The target was an SP-RING-type domain-containing protein from the tick Amblyomma americanum, possibly just one domain of the full protein, and the binder was a 120-residue nanobody. All structures and binding outcomes here were computed, and none was measured in an assay.

Target sequence: MFLPTCASCGVQVSLDCPLAQRTINIPCRGVRCGHAQCFDVYSYLGCHEATLEPSWCCPVCREKVFVQDIRVDVFTLNILIRAGARFNAVELRADGSCEFPTSGDDRNVSGGKDSSAKAEAAP

Starting nanobody: QVQLQESGGGLVQAGGSLRLSCAASGSISSFNFLDWDRQAPGKQRELVATIIRYGGIKYADSVKGRFTISRDNAKNTVYLQMNSLKPEDTAVYYCNALRYDRGGSLIDYWGQGTQVTVSS

Predicted complex (target, then binder):
Amino acid sequence: MFLPTCASCGVQVSLDCPLAQRTINIPCRGVRCGHAQCFDVYSYLGCHEATLEPSWCCPVCREKVFVQDIRVDVFTLNILIRAGARFNAVELRADGSCEFPTSGDDRNVSGGKDSSAKAEAAP
Amino acid sequence: QVQLQESGGGLVQAGGSLRLSCAASGSISSFNFLDWDRQAPGKQRELVATIIRYGGIKYADSVKGRFTISRDNAKNTVYLQMNSLKPEDTAVYYCNALRYDRGGSLIDYWGQGTQVTVSS
């Protein structure tokens, strides 16, 4: 099932925070995160500071991301500015370019394609 | 509220195979993580395999190359194909699904577990 070269050569990311489930305001990842998907800095900090036993685990990969490990992702911030309120997802290509879904074709959370198959194509 | 029910466990000889299924009472497409965990007697529960919504599939080193996690969103079911089973794989296997609620709390749903016993 794995392609020798990823056919999309990219990865689809959500512009909604996986933790807050709304548009990312300030996108970030941890220094040890090996994924393009970002989460929202303030949602992450607020969630973990409000919890009696905070995990400080990345909402994508579950690696530890303490405050000093947080890195703001300016590339994704620029994508968010370009997207405005019109898109909740983007495809990132290996050459650094990005592509929004066609107009009126934003990703609904209806469960689309099997993500395990798409994950097999990701680096 | 989602309920998870595992099936497919049993007794098998070393070198054999089993396929575990985890049927969910609702949609599994919104979960941030779909996990198989296991717990052997006297041991801590360990993550065996996970499907990460935007981060791909990961396996514990002890099962890599032998186990395969997959899912069928239309059937709201997660699978664990276990090949080349070893006595060390003997454990109760749990299906676990996790997602964040609107307040940012990570909510997990667990099945009751299914016993896998691998005889030498």
């Amino acid at each position: 099932m794995f392609l020798p070269t990823c056919a999309s050569c990219g990865v689809q990311v959500s512009l909604d925070c996986p933790l807050a489930q709304r548009t990312i305001n300030i996108p970030c990842r941890g220094v040890r995160c090996g994924h393009a998907q970002c989460f929202d800095v303030y949602s992450y900090l607020g969630c973990h500071e409000a919890t009696l036993e905070p995990s400080w685990c990345c909402p994508v990969c579950r690696e530890k991301v303490f405050v000093q490990d947080i890195r703001v992702d300016v590339f994704t911030l620029n994508i968010l500015i370009r997207a405005g309120a019109r898109f909740n997802a983007v495809e990132l290509r290996a050459d650094g370019s990005c592509e929004f879904p066609t107009s009126g074709d934003d990703r609904n959370v209806s469960g689309g394609k099997d993500s395990s198959a798409k994950a097999e194509a990701a680096p | 509220q989602v309920q998870l029910q595992e099936s497919g466990g049993g007794l098998v000889q070393a070198g054999g195979s089993l396929r575990l299924s985890c049927a969910a009472s609702g949609s599994i497409s919104s979960f941030n993580f779909l996990d198989w965990d296991r717990q052997a007697p006297g041991k801590q529960r360990e993550l065996v395999a996970t499907i990460i919504r935007y981060g791909g599939i990961k396996y514990a080193d002890s099962v890599k190359g032998r186990f395969t996690i997959s899912r069928d969103n239309a059937k709201n079911t997660v699978y664990l194909q276990m090949n080349s089973l070893k006595p060390e794989d003997t454990a109760v296997y749990y299906c676990n699904a996790l997602r964040y609620d609107r307040g940012g709390s990570l909510i997990d749903y667990w099945g009751q577990g299914t016993q896998v016993t691998v005889s030498s």

The site consisted mostly of target loops: Pro18 to Gln21, Gly34, His35, Gln37 and Cys58 to Arg62, plus Ser14 on a strand and Cys47 in a helix. Numbering runs sequentially along each chain rather than following an antibody scheme.

In the starting model, the binder's CDR1 supplied a hydrogen bond from Asn32 to the target's Pro18 backbone, packing from Phe33 against Pro59, Val60 and Arg62, and a salt bridge from Asp35 to Arg62. CDR2, CDR3 and the framework made further contacts. Each round modified the parent sequence, meaning the best design up to that point.

Round 1 combined T50P and Y100D. Once they were introduced, the predicted interaction weakened sharply. The binder's Thr50 in CDR2 had hydrogen-bonded to the target's Arg62, while Tyr100 in CDR3 had rested against Leu19 and Pro59 and bonded to Gln21 through its backbone. The variant could not be placed reliably. Proline lacks a hydroxyl and aspartate is a poor partner for nonpolar groups, so either could have been responsible.

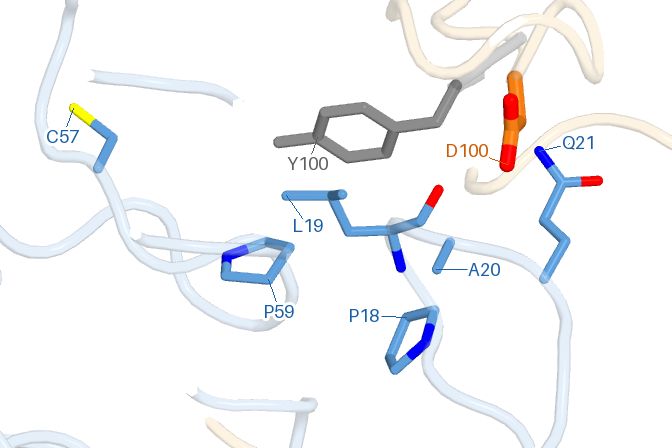
Y100D near target Leu19, Gln21 and Pro59, with the old side chain gray, the new one orange and target residues blue. The close-ups each come from a single predicted structure, whose polar contacts are dashed; only those that persist from model to model count as bonds in the text.

Round 2 tried T50Y and Y54L, both in CDR2. In this model, the pair appeared to leave the binder far worse at binding, with no dependable pose. A much bulkier residue replaced the threonine that bonded to target Arg62, and leucine replaced a ring that had lain against target Ser14 and Gln37. Crowding and lost packing were both plausible.

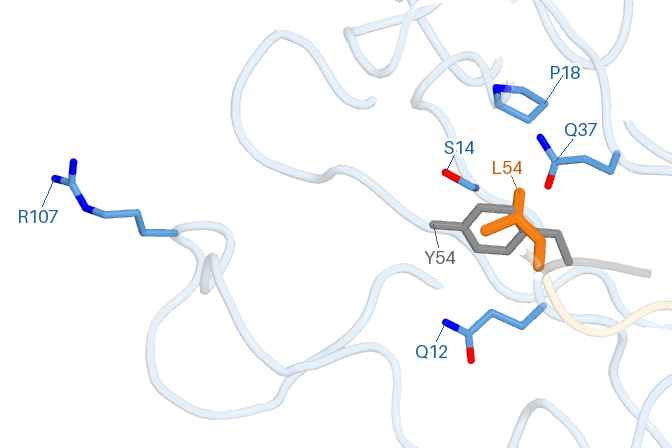
Y54L with target Ser14, Pro18 and Gln37.

Round 3 paired F33Y with Y54L. Introduced into this binder, they were a major setback for predicted binding, and the pose was again uncertain. F33Y added a hydroxyl to the CDR1 ring sitting on the target's Pro59, Val60 and Arg62. Burying a hydroxyl can be costly, but with Tyr54 also gone, that mutation could not be judged separately.

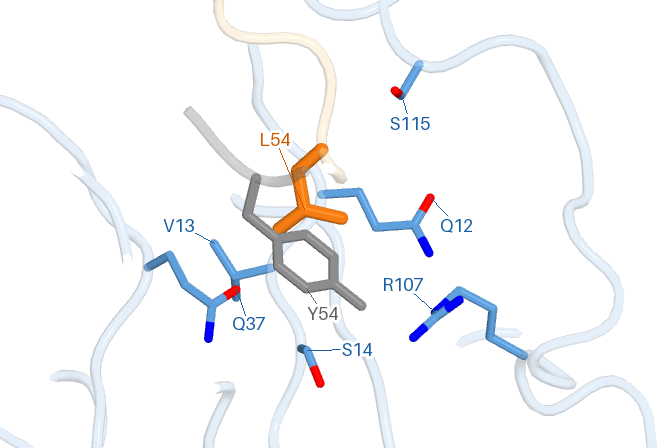
Y54L with target Gln12, Ser14 and Gln37.

Round 4 tested G104P in CDR3. All told, this variant was predicted to bind much more weakly. The binder's Gly104 had only grazed the target's Leu19 and Cys47, yet proline left no convincing complex. With so little contact to lose, I suspect proline's restricted backbone disturbed the loop's shape.

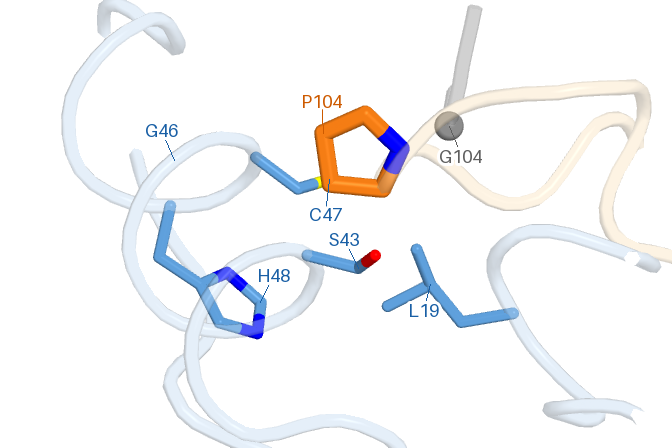
G104P beside target Leu19 and Cys47.

Round 5 made G55Y in CDR2. With it, the binder was expected to bind more tightly. Gly55 had merely brushed the target's Val60. In a shifted pose, tyrosine packed against Gly34, His35, Val60 and Cys61 and hydrogen-bonded to the Gly34 backbone. A broad ring with a polar tip apparently suited a surface that glycine had left uncovered. G55Y joined the parent sequence.

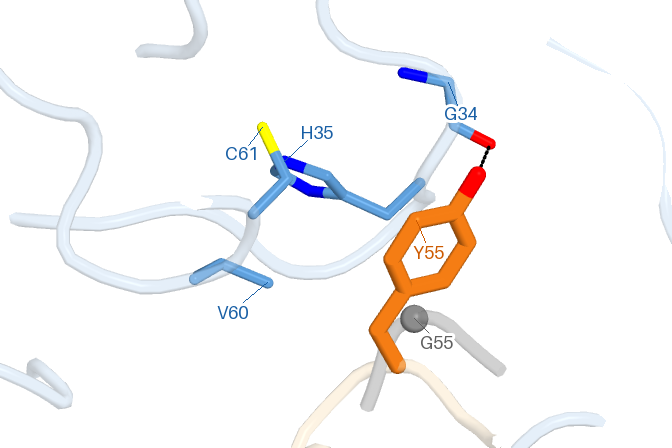
G55Y with target Gly34, His35, Val60 and Cys61.

Round 6 combined Y55H and Y100L. Once both were in, the modelled interaction weakened drastically, and no trustworthy pose emerged. Histidine offered a smaller ring for the target patch around Gly34 and His35, while leucine offered no flat face for Leu19 and Pro59. Either could have cost packing, so the parent sequence kept both tyrosines.

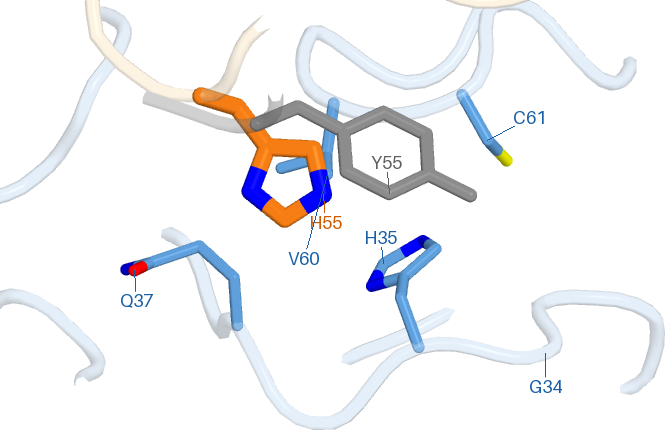
Y55H near target Gly34, His35, Val60 and Cys61.

Round 7 introduced R53K in CDR2 and G104S in CDR3. In this model, they appeared to make the nanobody a better binder. Neither arginine nor lysine at 53 made a lasting target contact. Ser104, however, packed against the target's Leu19 and hydrogen-bonded to its backbone, where glycine had hardly made contact. The pose shifted, costing the binder's Asn32 its bond to Pro18 and Tyr55 its packing on Val60. Serine's small polar side chain was the more visible explanation, though it was not tested alone. Both mutations were carried forward.

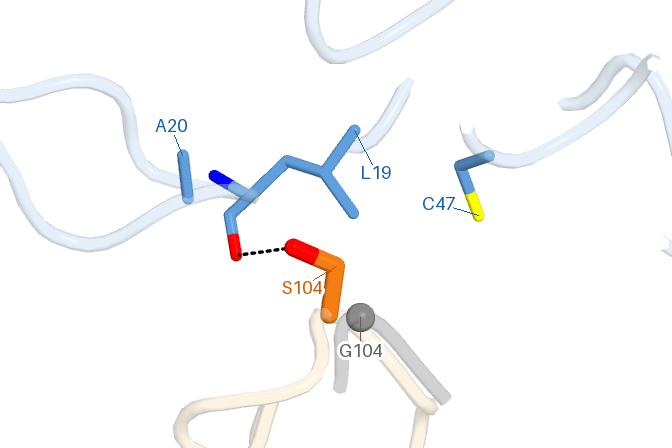
G104S with target Leu19, Ala20 and Cys47.

Round 8 tried T50E. Introduced into this binder, it was a setback for predicted binding. The threonine's hydrogen bond to target Arg62 became a salt bridge, and the pose moved. That looked attractive on paper, but the binder's Asp35 already paired with this arginine. A second, longer acid may have added charge repulsion or a desolvation cost that the new bridge could not repay.

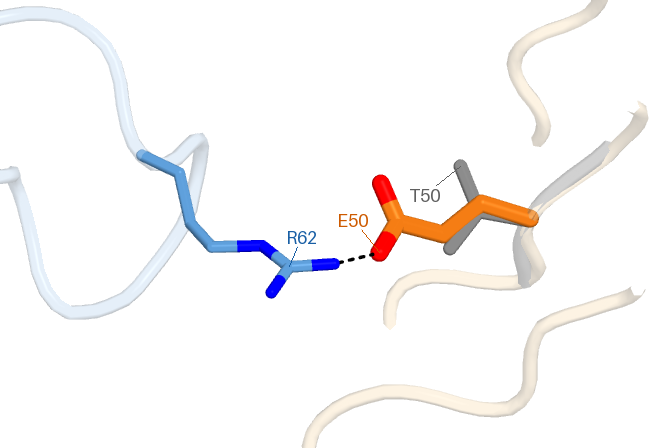
T50E and target Arg62.

Round 9 combined Y54H with the reversion S104G. All told, the variant was computed to bind far more weakly. In the parent sequence, Tyr54 by now touched the target's Ser14, Pro18, Gln37 and Val60. In the shifted pose, histidine kept Ser14 and Gln37 but lost the nonpolar Pro18 and Val60. Glycine at 104 gave up the bond to the Leu19 backbone and only skimmed Leu19 and Cys47. Both losses may have contributed.

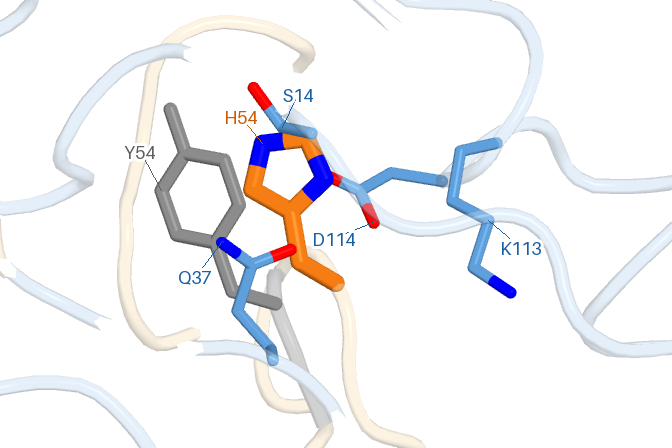
Y54H with target Ser14 and Gln37.

Round 10 tested Y55I with D101Q in CDR3. With these, the binder was expected to bind less tightly. Ile55 kept the target's His35 and Cys61 and reached Val60, but lost Gly34. Asp101 had made a backbone hydrogen bond to target Gln21, whereas Gln101 only brushed Leu19. As the pose shifted, the binder's Tyr100 also lost its bond to Gln21, and Ser104 lost its bond to Leu19 while gaining packing on Cys47. The new packing apparently did not offset the loosened CDR3, though neither mutation could be singled out.

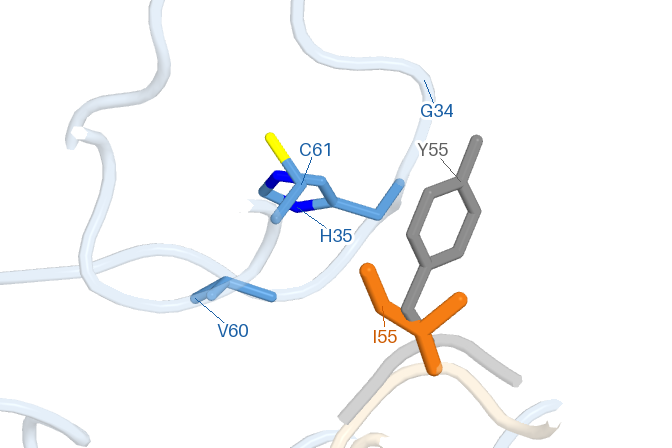
Y55I with target Gly34, His35, Val60 and Cys61.

Round 11 paired Y54L with Y100W. Once they were introduced, the predicted interaction weakened greatly, leaving no credible pose. Tryptophan kept an aromatic residue at the position facing target Leu19 and Pro59, but may have been too large. Since the Tyr54 ring was removed at the same time, that remained a guess.

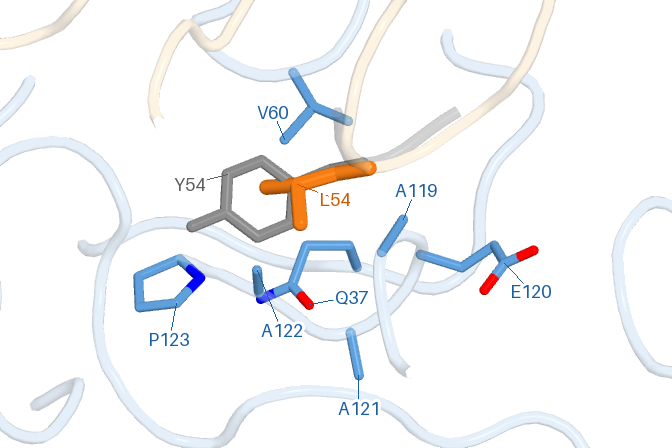
Y54L with target Gln37, Val60 and the C-terminal residues Ala119 to Pro123.

Round 12 tried D35W and Y100W. In this model, they appeared to leave the binder much worse at binding, and its placement was unresolved. Tryptophan at 35 could not replace aspartate's salt bridge to target Arg62, and both mutations added considerable bulk. Lost charge pairing, crowding or both could explain the result.

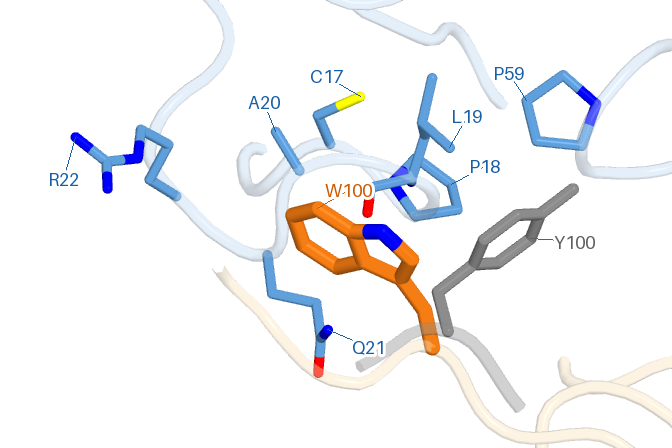
Y100W near target Pro18, Leu19, Gln21 and Pro59.

Round 13 made Y54G alone. Introduced into this binder, it was a severe setback for predicted binding, with no reliable pose. Glycine removed the entire side chain that had spanned the target's Ser14, Pro18, Gln37 and Val60. With no other mutation involved, this was direct evidence that the modelled interface depended on Tyr54.

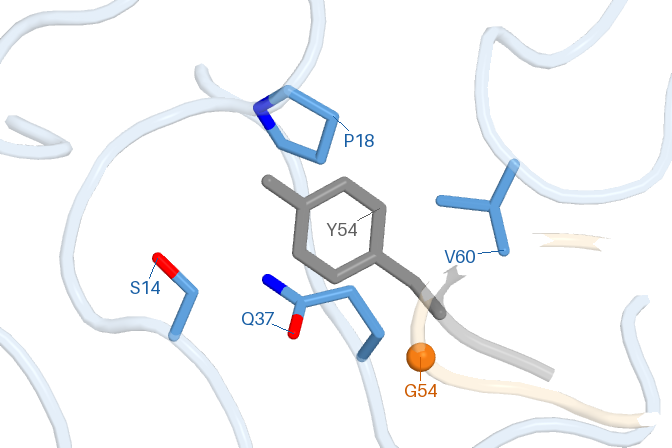
Y54G with target Ser14, Pro18, Gln37 and Val60.

Round 14 combined Y100H and S104T. All told, this variant was predicted to bind far more weakly, and no firm pose was found. Both parent residues had packed on the target's Leu19. Histidine was smaller and more polar than tyrosine, while threonine kept serine's hydroxyl but added a methyl branch. The changes looked conservative, which suggested a close fit for at least one of these positions.

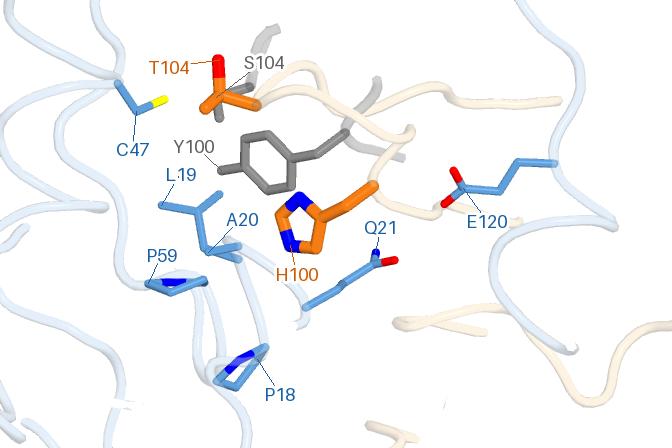
Y100H and S104T around target Leu19, Gln21, Cys47 and Pro59.

Round 15 tested Y54L by itself. With it, the binder was expected to bind much less tightly. Leucine retained only the target's Pro18, losing Ser14, Gln37 and Val60. The pose shifted so that the binder's Ile52 touched Cys61, Tyr55 touched Val60 and Lys58 bonded to the Cys61 backbone, while Phe33 lost Val60 and Tyr55 lost Gly34. Hydrophobicity alone evidently could not replace tyrosine's reach and shape. This mutation might therefore have accounted for much of the drop in rounds 2, 3 and 11.

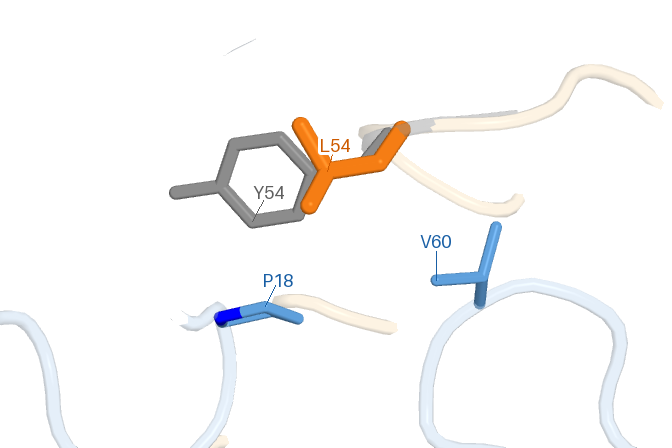
Y54L with target Pro18 and Val60.

Round 16 tried N32M in CDR1. Once it was introduced, the predicted interaction persisted essentially unaltered. Asn32 had been making only slight contact with the target's Pro18 and Pro59. Methionine packed on Pro18 and Val60, and the binder's Tyr55 regained Val60. The contacts did not explain why this extra packing brought no gain, and the parent sequence kept asparagine.

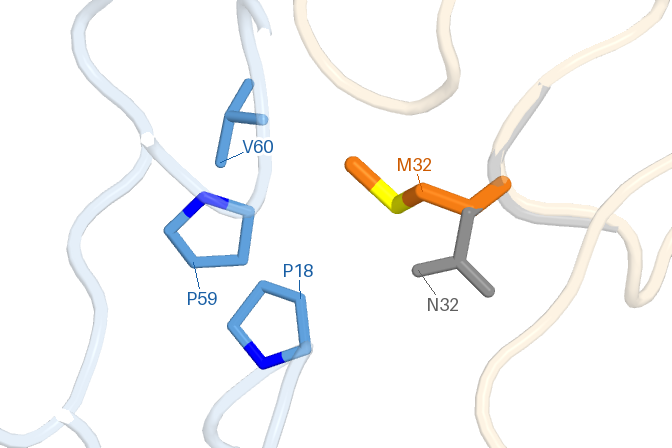
N32M with target Pro18, Pro59 and Val60.

Round 17 combined I52M in CDR2 and S105K in CDR3. In this model, they appeared to leave the binder better at binding the target. Ile52 had packed on the target's Val60, whereas Met52 packed on Cys61. Position 105 had no stable target contact with either side chain. The pose shifted, and the binder's Asn32 recovered its bond to the Pro18 backbone. Flexible, unbranched methionine may have let CDR2 settle better, though an indirect effect of the lysine could not be excluded. Both mutations were kept.

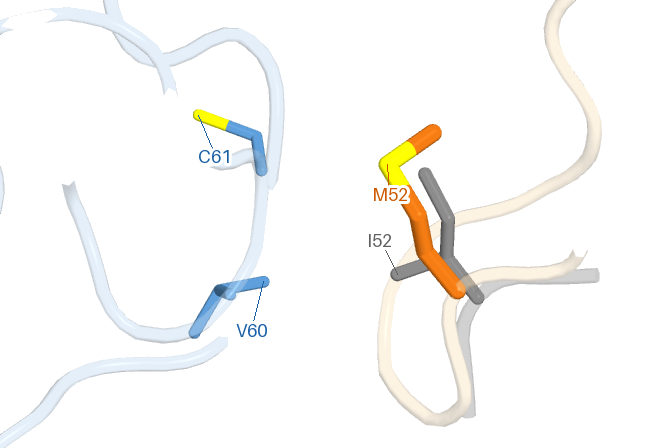
I52M with target Val60 and Cys61.

The best design overall thus carried I52M, R53K, G55Y, G104S and S105K. It was predicted to bind far better than the starting nanobody, and its interface was modelled with confidence.

Final nanobody: QVQLQESGGGLVQAGGSLRLSCAASGSISSFNFLDWDRQAPGKQRELVATIMKYYGIKYADSVKGRFTISRDNAKNTVYLQMNSLKPEDTAVYYCNALRYDRGSKLIDYWGQGTQVTVSS

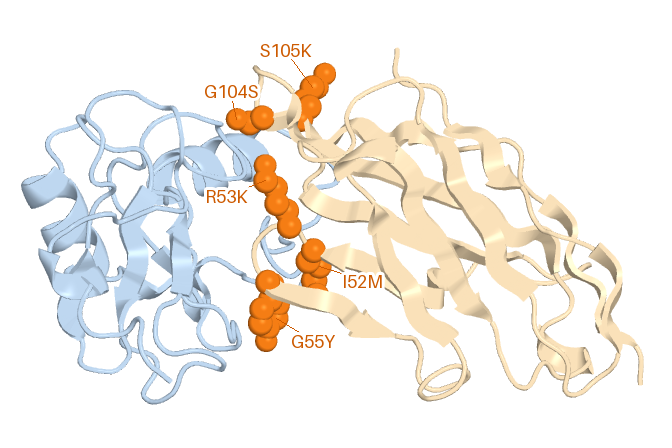
The whole final complex, with the target pale blue, the binder pale orange and side chains that differ from the start as orange spheres.

For this target, the predictions favored neighboring tyrosines in the binder's CDR2: Tyr54 across the target's Ser14, Pro18, Gln37 and Val60, and Tyr55 against Gly34, His35 and Cys61. These had the clearest support from single mutations. Around the target's Val60 to Arg62, the preferred design used aromatic Phe33, flexible Met52, and acidic Asp35 with small, polar Thr50 to engage the arginine. Binder position 32 accepted either asparagine or methionine near target Pro18.

In CDR3, the predictions favored Tyr100 on the target's Leu19 and Pro59, backbone bonds from Tyr100 and Asp101 to Gln21, and a small serine at 104 against Leu19, although its hydrogen bond was absent from the final model. Every variant replacing Tyr100 fared much worse, but each also carried another mutation. The clearest things to avoid, going by the predictions, were glycine or leucine at binder position 54, proline at 104 and glutamate at 50, despite the salt bridge it offered.